# Fitting a minibinder to the exposed strands of an acetyltransferase

The site on [ribosomal protein bS18]-alanine N-acetyltransferase posed a problem of mixed chemistry. Its strands and loops displayed valines, leucines and aromatic rings among arginines and acidic residues. A binder had to cover nonpolar surface while leaving the neighbouring charges with either water or a suitable partner.

The target sequence: MTEADLDQVMEIEHASFRAPWSRQVFAEELGREWAYVDVVRHREAGGRSRVVAFCNYWLVRDEVHVLNVATHPDHRRRGHGRRLMHHVVDFARRHRCRYITLEVRRSNDGALALYREFGFRSVGVRPNYYVEDSEDAIVMLLELDVPGDEPAGGG

The starting design, a minibinder of 93 residues: MRYKNPEELIESKEKREEFLKKNPEILELVEFYPIAGDVLFLEVKSKENIKKVAEIIKKFPIYGIHTIKRGNYELQLFFDKNGKLLKVYEDEQ

In silico complex, binder last:
Amino acid sequence: MTEADLDQVMEIEHASFRAPWSRQVFAEELGREWAYVDVVRHREAGGRSRVVAFCNYWLVRDEVHVLNVATHPDHRRRGHGRRLMHHVVDFARRHRCRYITLEVRRSNDGALALYREFGFRSVGVRPNYYVEDSEDAIVMLLELDVPGDEPAGGG
Amino acid sequence: MRYKNPEELIESKEKREEFLKKNPEILELVEFYPIAGDVLFLEVKSKENIKKVAEIIKKFPIYGIHTIKRGNYELQLFFDKNGKLLKVYEDEQ
């Protein structure tokens, strides 16, 4: 993601969340070495490119923590979420991460189904995590194969 | 609650690591105990170990979610920042 993408990411953010991040928060993400924002671009008629989906995540020690996966409402059900998750998994493997974690709304059956296809499993529930809707979050974890067989919890 | 920066995630991981070090008897009862996020997830070696692990957790509560699992059975304990047990959920599919 570049600063040129930021307005289009903000459009998706506002369409996707009742408590959206500010433009400044996303701009600060671009400057943080541990934070990443991946985008999916679609070529429109007339040759212009539009951001239609994004994923932001953090790299922290041996873990990728996914904060958001969002698709523009007009471009949903086109495999963009799956494409983003493939990129995140590839990123985590390249960085030798052991885990990917995320929270997802209990009611988001589509996202839950997608994450289970990748091998994520539920590891907990956060009551009222999405306070604006009083909705629980499902905490999910994917364990990755780490080359070089280091035991889990080796600290 | 979403993390606002990686320090909060790191602190949570460190608390989970410390808990396991202070309670090494748990390691004989569990087969999978990832240090991931702020959830203490413990997959026990057998269903009979669920109660034993739960009793250890209750003696040394830390803030957050503690999930104890075997097969289709899941027990979740939720503690507040003062160590008070807020909720217990059981689920078996």

All structures and binding effects described here were computed, and none was measured in an experiment. Each trial altered the current lead, meaning the best design up to that point, and was compared with it.

## The binder's first strand and N-terminal loop

Trial 1 made the substitution P34D in the binder's first strand, and predicted affinity was essentially unchanged. The proline had rested against target Y99 and L141. The aspartate left L141 but stayed against Y99, hydrogen-bonded to it and formed a salt bridge with target R98. Nearby, binder E43 lost its salt bridge to target R121, so gains and losses may have cancelled. The starting design remained the current lead.

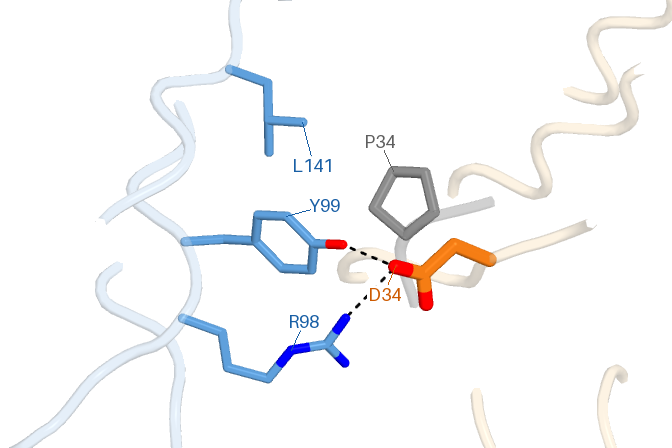
P34D beside target R98, Y99 and L141, with the old side chain in gray, the new one in orange and target residues in blue. Throughout, dashed lines are the polar contacts of just the one model drawn; the text goes by what most predictions agree on, which may be fewer bonds.

Trial 2 tested M1A at the binder's N-terminus, and predicted binding was far weaker. The methionine's backbone had hydrogen-bonded to target Y129, but the variant could not be placed reliably on the target. Alanine has the same backbone groups, which suggested that the longer side chain helped seat this end of the binder. The substitution was dropped.

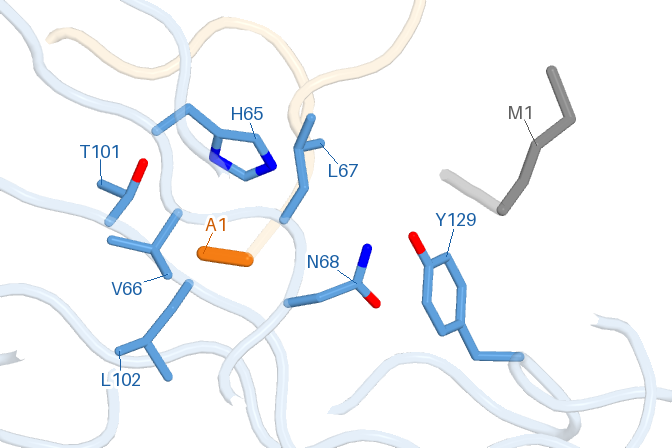
M1A laid onto the earlier design's pose, near target H65, L67 and Y129.

With R2V in trial 3, predicted affinity rose. The arginine had lain against target Y129 and made a backbone hydrogen bond to it. The valine lost that bond but touched both Y129 and target R126, while binder M1 gained a backbone hydrogen bond to target E103. Removing a positive charge near R126 plausibly helped, as may the separation of binder K69 from the similarly charged target R121. This variant became the current lead.

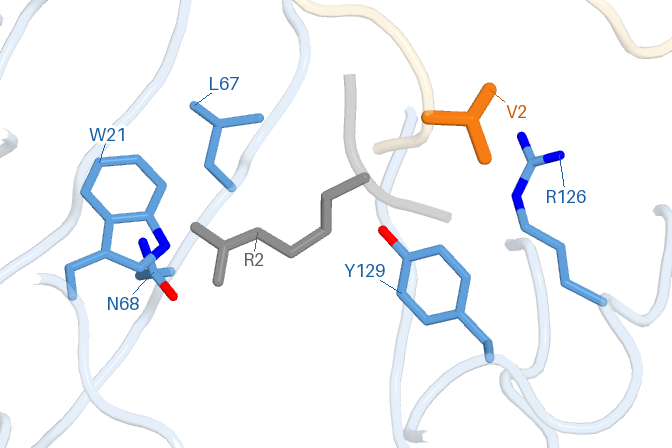
R2V with target W21, L67, N68, R126 and Y129.

## The binder's sheet and the target's arginines

Trial 4 combined Y33N, P34D and F78L, and the modelled interface improved. Binder N33 only grazed target Y99, where the tyrosine had made no stable contact, and binder L78 took over the phenylalanine's contact with target P127. Binder D34 preserved the proline's packing on target Y99 and L141, adding a hydrogen bond to Y99 and a salt bridge to target R121, although it lay near the acidic target E143. Since P34D alone had been neutral in the starting design, no single substitution could be credited. All three were carried forward.

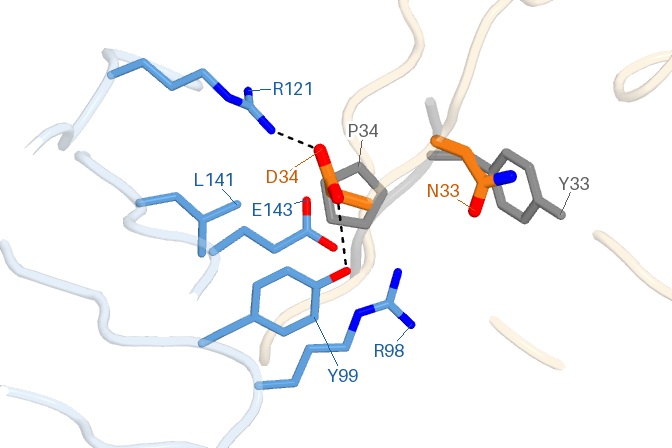
P34D and Y33N near target R98, Y99, R121, L141 and E143.

In trial 5, D34Q and D38H together made predicted affinity fall sharply. Binder Q34 still covered target Y99 and L141 and hydrogen-bonded to target E143, but the salt bridge to target R121 was gone. Binder H38, in the following loop, merely leaned on target R126, with which the aspartate had paired. Binder M1 also lost its packing on target W58, H65 and L67. Removing the acids was a likely cause, though their shares could not be separated. Neither substitution was kept.

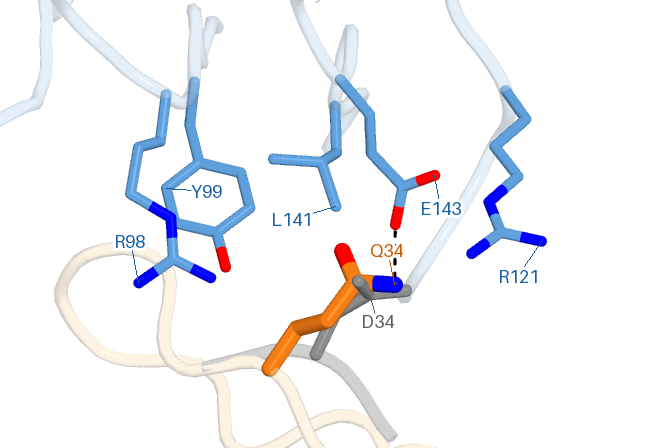
D34Q among target Y99, R121, L141 and E143.

Trial 6 placed T67L in the binder's third strand and was predicted to impair binding. The threonine had both touched target V123 and hydrogen-bonded to its backbone. Leucine, larger and without a hydroxyl, only brushed V123 and target R121. A small polar group probably suited this exposed backbone better, and T67 stayed.

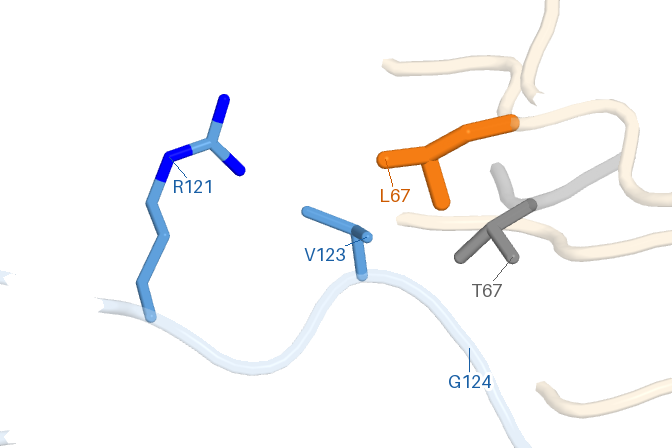
T67L opposite target R121, V123 and G124.

## The binder's first helix and fourth strand

Predicted affinity decreased with I10L, the helix substitution of trial 7. Both isomers lay against target V60 and R61, so the contacts did not explain the difference. The current lead kept its isoleucine.

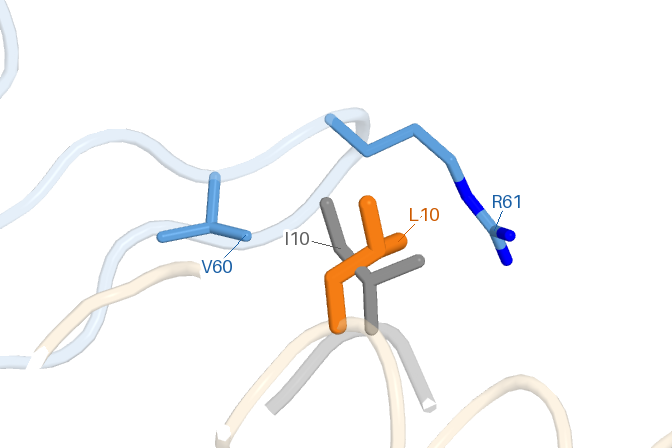
I10L next to target V60 and R61.

Trial 8 introduced L78G in the fourth strand, and the modelled interface deteriorated. The leucine had covered target P127, whereas glycine made no lasting contact. Lost nonpolar packing was the simplest explanation, although glycine's flexibility may also have loosened the strand. L78 was retained.

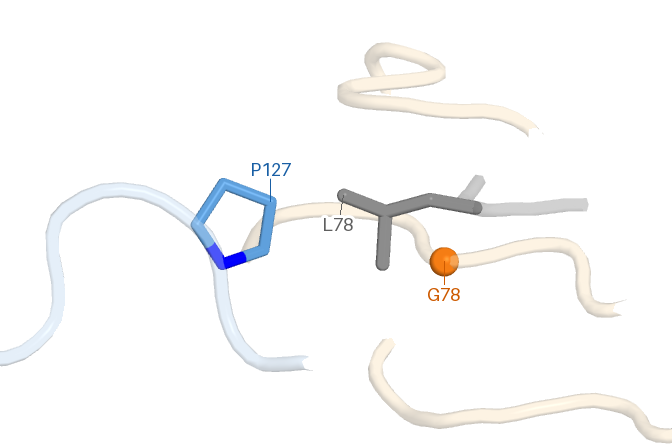
L78G beside target P127.

Trial 9 paired M1F with Q76N, and predicted binding was much weaker. Phenylalanine reproduced the methionine's contacts, sitting against target W58, H65 and L67 with its backbone bonded to target Y129. Binder Q76 had lain over target G124 and hydrogen-bonded to the backbone of target V125, while the shorter asparagine only skimmed target V123. This pointed to lost reach at position 76, without excluding a cost from the ring at position 1. The pair was discarded.

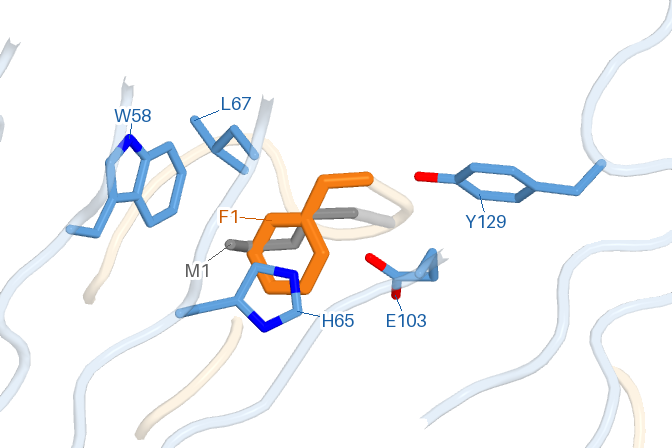
M1F with target W58, H65, L67, E103 and Y129.

Trial 10 brought together V39E, E74Y and L78P, and predicted affinity fell steeply. Binder V39 had sat against target V123, but the glutamate made only glancing contact with that region. Binder position 74 was marginal before and after, and binder P78 scarcely reached target P127. A charge facing nonpolar surface and a proline within a strand were both plausible liabilities, though neither was tested alone. The current lead stood.

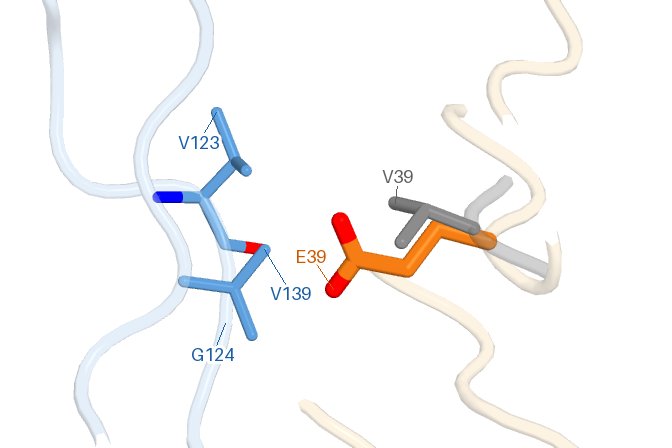
V39E facing target V123, G124 and V139.

In trial 11, the helix substitutions L9A and E14A were predicted to improve binding. Binder L9 had packed against target V60 and H65, which the alanine hardly reached, and binder A14 gave up the glutamate's salt bridge to target R61. Elsewhere, binder Y3 gained contact with target H65, and binder P6 with target W58. Smaller side chains may have let the helix and N-terminal loop settle more favourably, and an exposed salt bridge often contributes little because water competes for the charges. Both substitutions entered the current lead, their separate effects unknown.

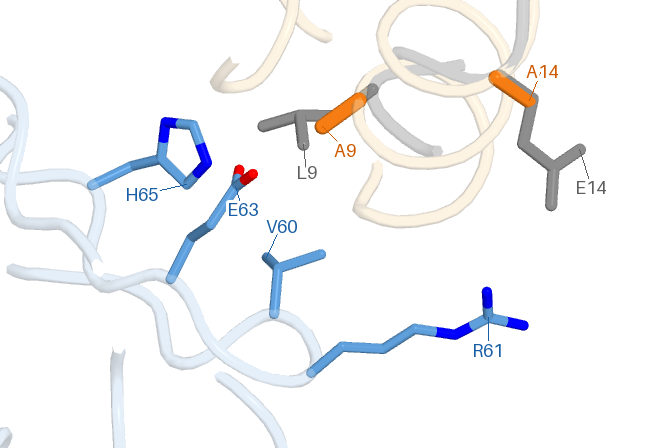
L9A and E14A near target V60, R61, E63 and H65.

## Around target Y99, R121 and L141

Trial 12 tested D34H alone, and predicted affinity decreased greatly. Histidine still lay on target Y99 and L141, but it lacked the aspartate's hydrogen bond to Y99 and salt bridge to target R121. The backbone hydrogen bond from binder G37 to target E63 also disappeared. Binder E43 paired with R121 instead, apparently without compensating. In this design, the aspartate's polar contacts seemed to matter beyond simply covering the patch, and D34 was kept.

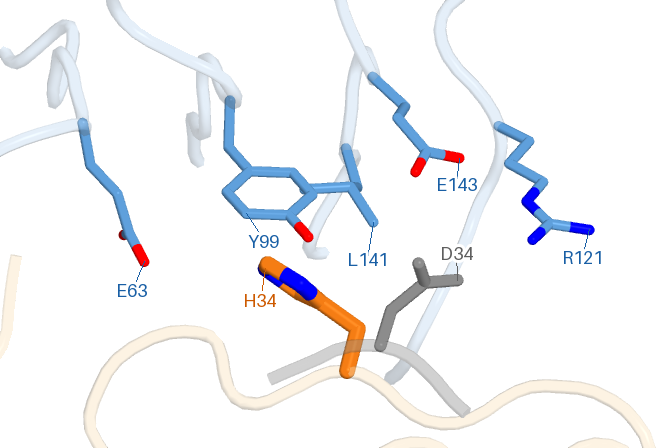
D34H with target E63, Y99, R121, L141 and E143.

Trial 13 combined D34E, I65Q and Y89E, and the modelled interface deteriorated severely. The longer acid at binder position 34 kept the hydrogen bond to target Y99 but paired with target R98 instead of R121 and lost its packing. Binder Q65 touched target V123 and G124, whereas the isoleucine had met target R126 and V139. Binder E89 lost the tyrosine's contact with target P127. Any of these shifts could have contributed, and none of the substitutions was adopted.

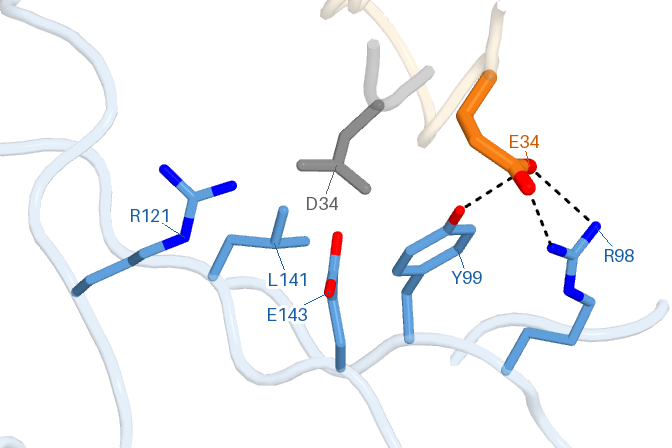
D34E beside target R98, Y99, R121 and L141.

With A9F, F41M and Y89I in trial 14, predicted binding was far weaker. Binder F9 pressed on target V60 and E63, restoring bulk to the helix. Binder M41 met target L141 in place of R121 and V123, and binder I89 met target V125 in place of P127. Each new side chain found a partner, but these contacts apparently did not make up for the arrangement they displaced. The cost could not be assigned to one position, and the variant was set aside.

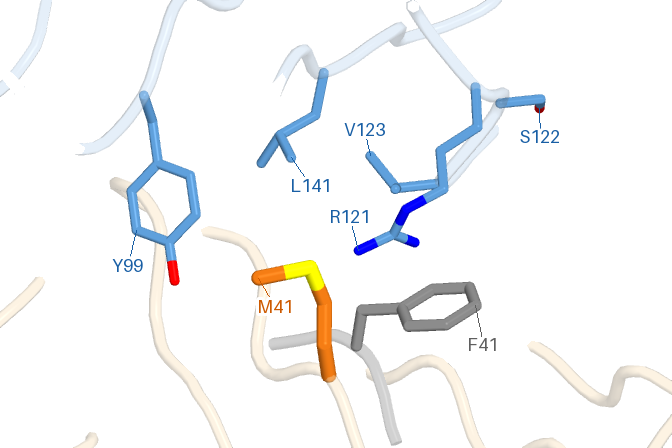
F41M near target Y99, R121, V123 and L141.

Trial 15 made the single substitution F41L in the second strand, and predicted affinity fell markedly. The phenylalanine had spanned target R121 and V123, while leucine reached only V123. Binder D34 switched from R121 to target R98, and the positive binder K69 came close to R121. An aromatic face can support an arginine side chain, so the ring may have held R121 in a useful position, consistent with the similar shifts seen with methionine. F41 remained.

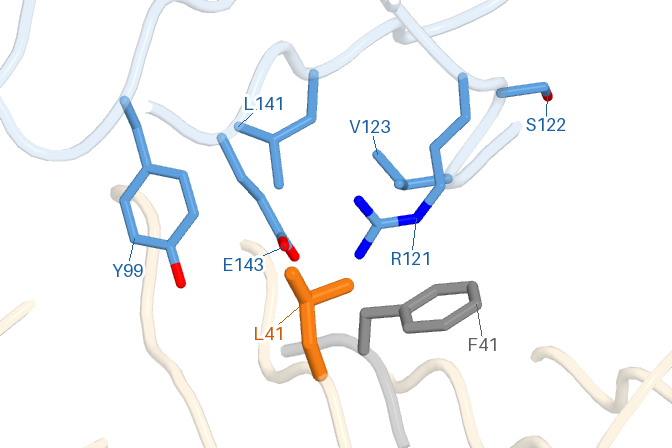
F41L opposite target R121, S122, V123 and L141.

## The rim of the first strand and the N-terminus

Trial 16, I35V, was predicted to impair binding. Either side chain only grazed target E63 and Y99, so the local contacts offered no explanation. Binder F41 lost contact with target R121 and binder Y3 with target H65, suggesting an indirect effect. The isoleucine was retained.

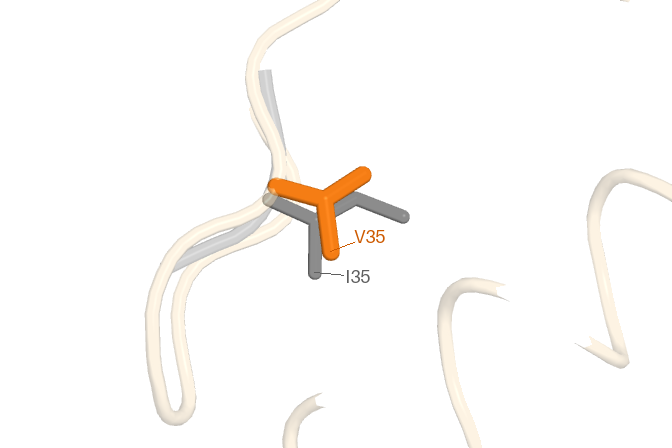
I35V, with no target residue close enough to be drawn.

After E31D in trial 17, predicted binding was weaker. Neither acid made a persistent contact with the target, which left the result unexplained. The current lead was unchanged.

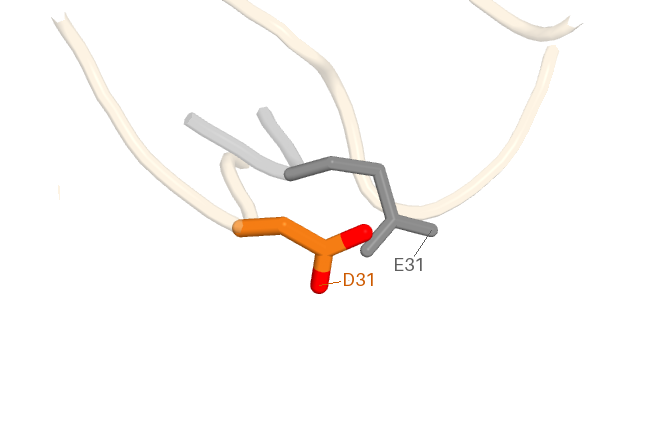
E31D, with no target residue near enough to appear.

Trial 18 joined M1L with I35F, and predicted affinity decreased sharply. Binder L1 kept the methionine's contacts with target W58, H65, L67 and Y129 and added a backbone hydrogen bond to target E103. Binder F35 remained at the fringe of target E63 and Y99. Although binder Y3 lost its contact with H65, the contacts did not clearly account for so large a change. Neither substitution was carried forward.

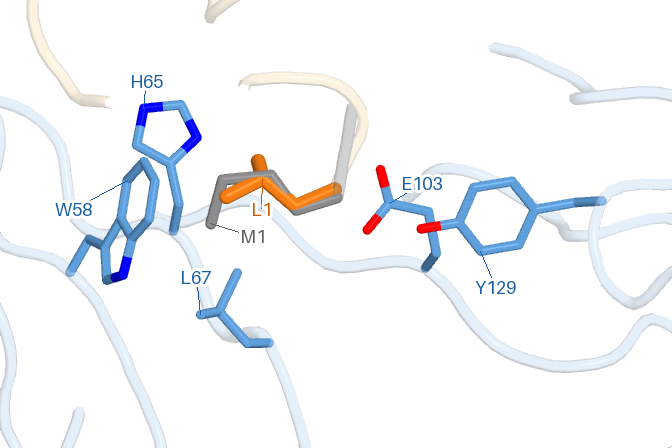
M1L among target W58, H65, L67, E103 and Y129.

## The whole interface

The best design was the one from trial 11, carrying R2V, L9A, E14A, Y33N, P34D and F78L. Its predicted binding was far stronger than that of the starting design, and its interface was modelled with confidence.

Its sequence: MVYKNPEEAIESKAKREEFLKKNPEILELVEFNDIAGDVLFLEVKSKENIKKVAEIIKKFPIYGIHTIKRGNYELQLLFDKNGKLLKVYEDEQ

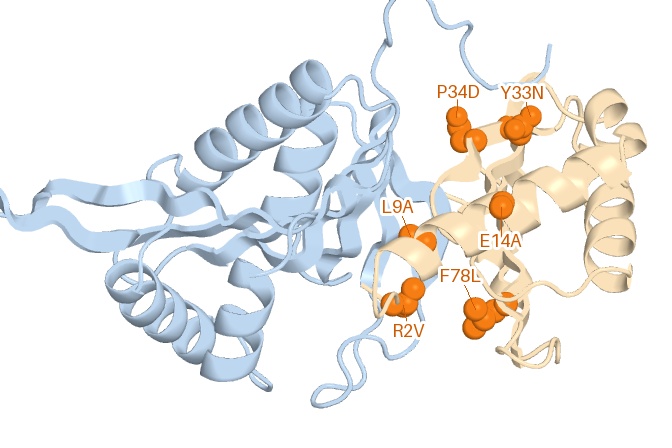
The final complex, with the target in pale blue, the binder in pale orange and side chains that differ from the start as orange spheres.

Around target R121, the predictions favoured a short acid at binder position 34 together with an aromatic ring at 41. Along the backbone of target V123 to V125, they favoured hydrogen-bonding side chains of suitable reach: binder T67 and, less certainly, Q76. Nonpolar cover came from binder V39 on target V123, binder I65 on target R126 and V139, and binder L78 and Y89 on target P127. Near target R126, the preferred design had valine rather than arginine at binder position 2 and an acid at 38. Positions 38, 39, 65, 76 and 89 were changed only in combination, so their individual importance remained an inference.

On the target surface around W58, V60 and H65, the predictions favoured methionine at binder position 1, isoleucine at 10 and alanines at 9 and 14 as a pair. Binder P6 packed there too, and binder K13 paired with target D62 and E63, though neither was varied. The changes to avoid, by these predictions, were removing the acids that faced target R121 and R126, replacing the ring at 41, cutting back the N-terminal side chain and putting glycine or, probably, proline at 78. Even conservative substitutions at binder positions 10, 31 and 35 lowered predicted affinity, so similar chemistry and unchanged local contacts did not make a substitution harmless.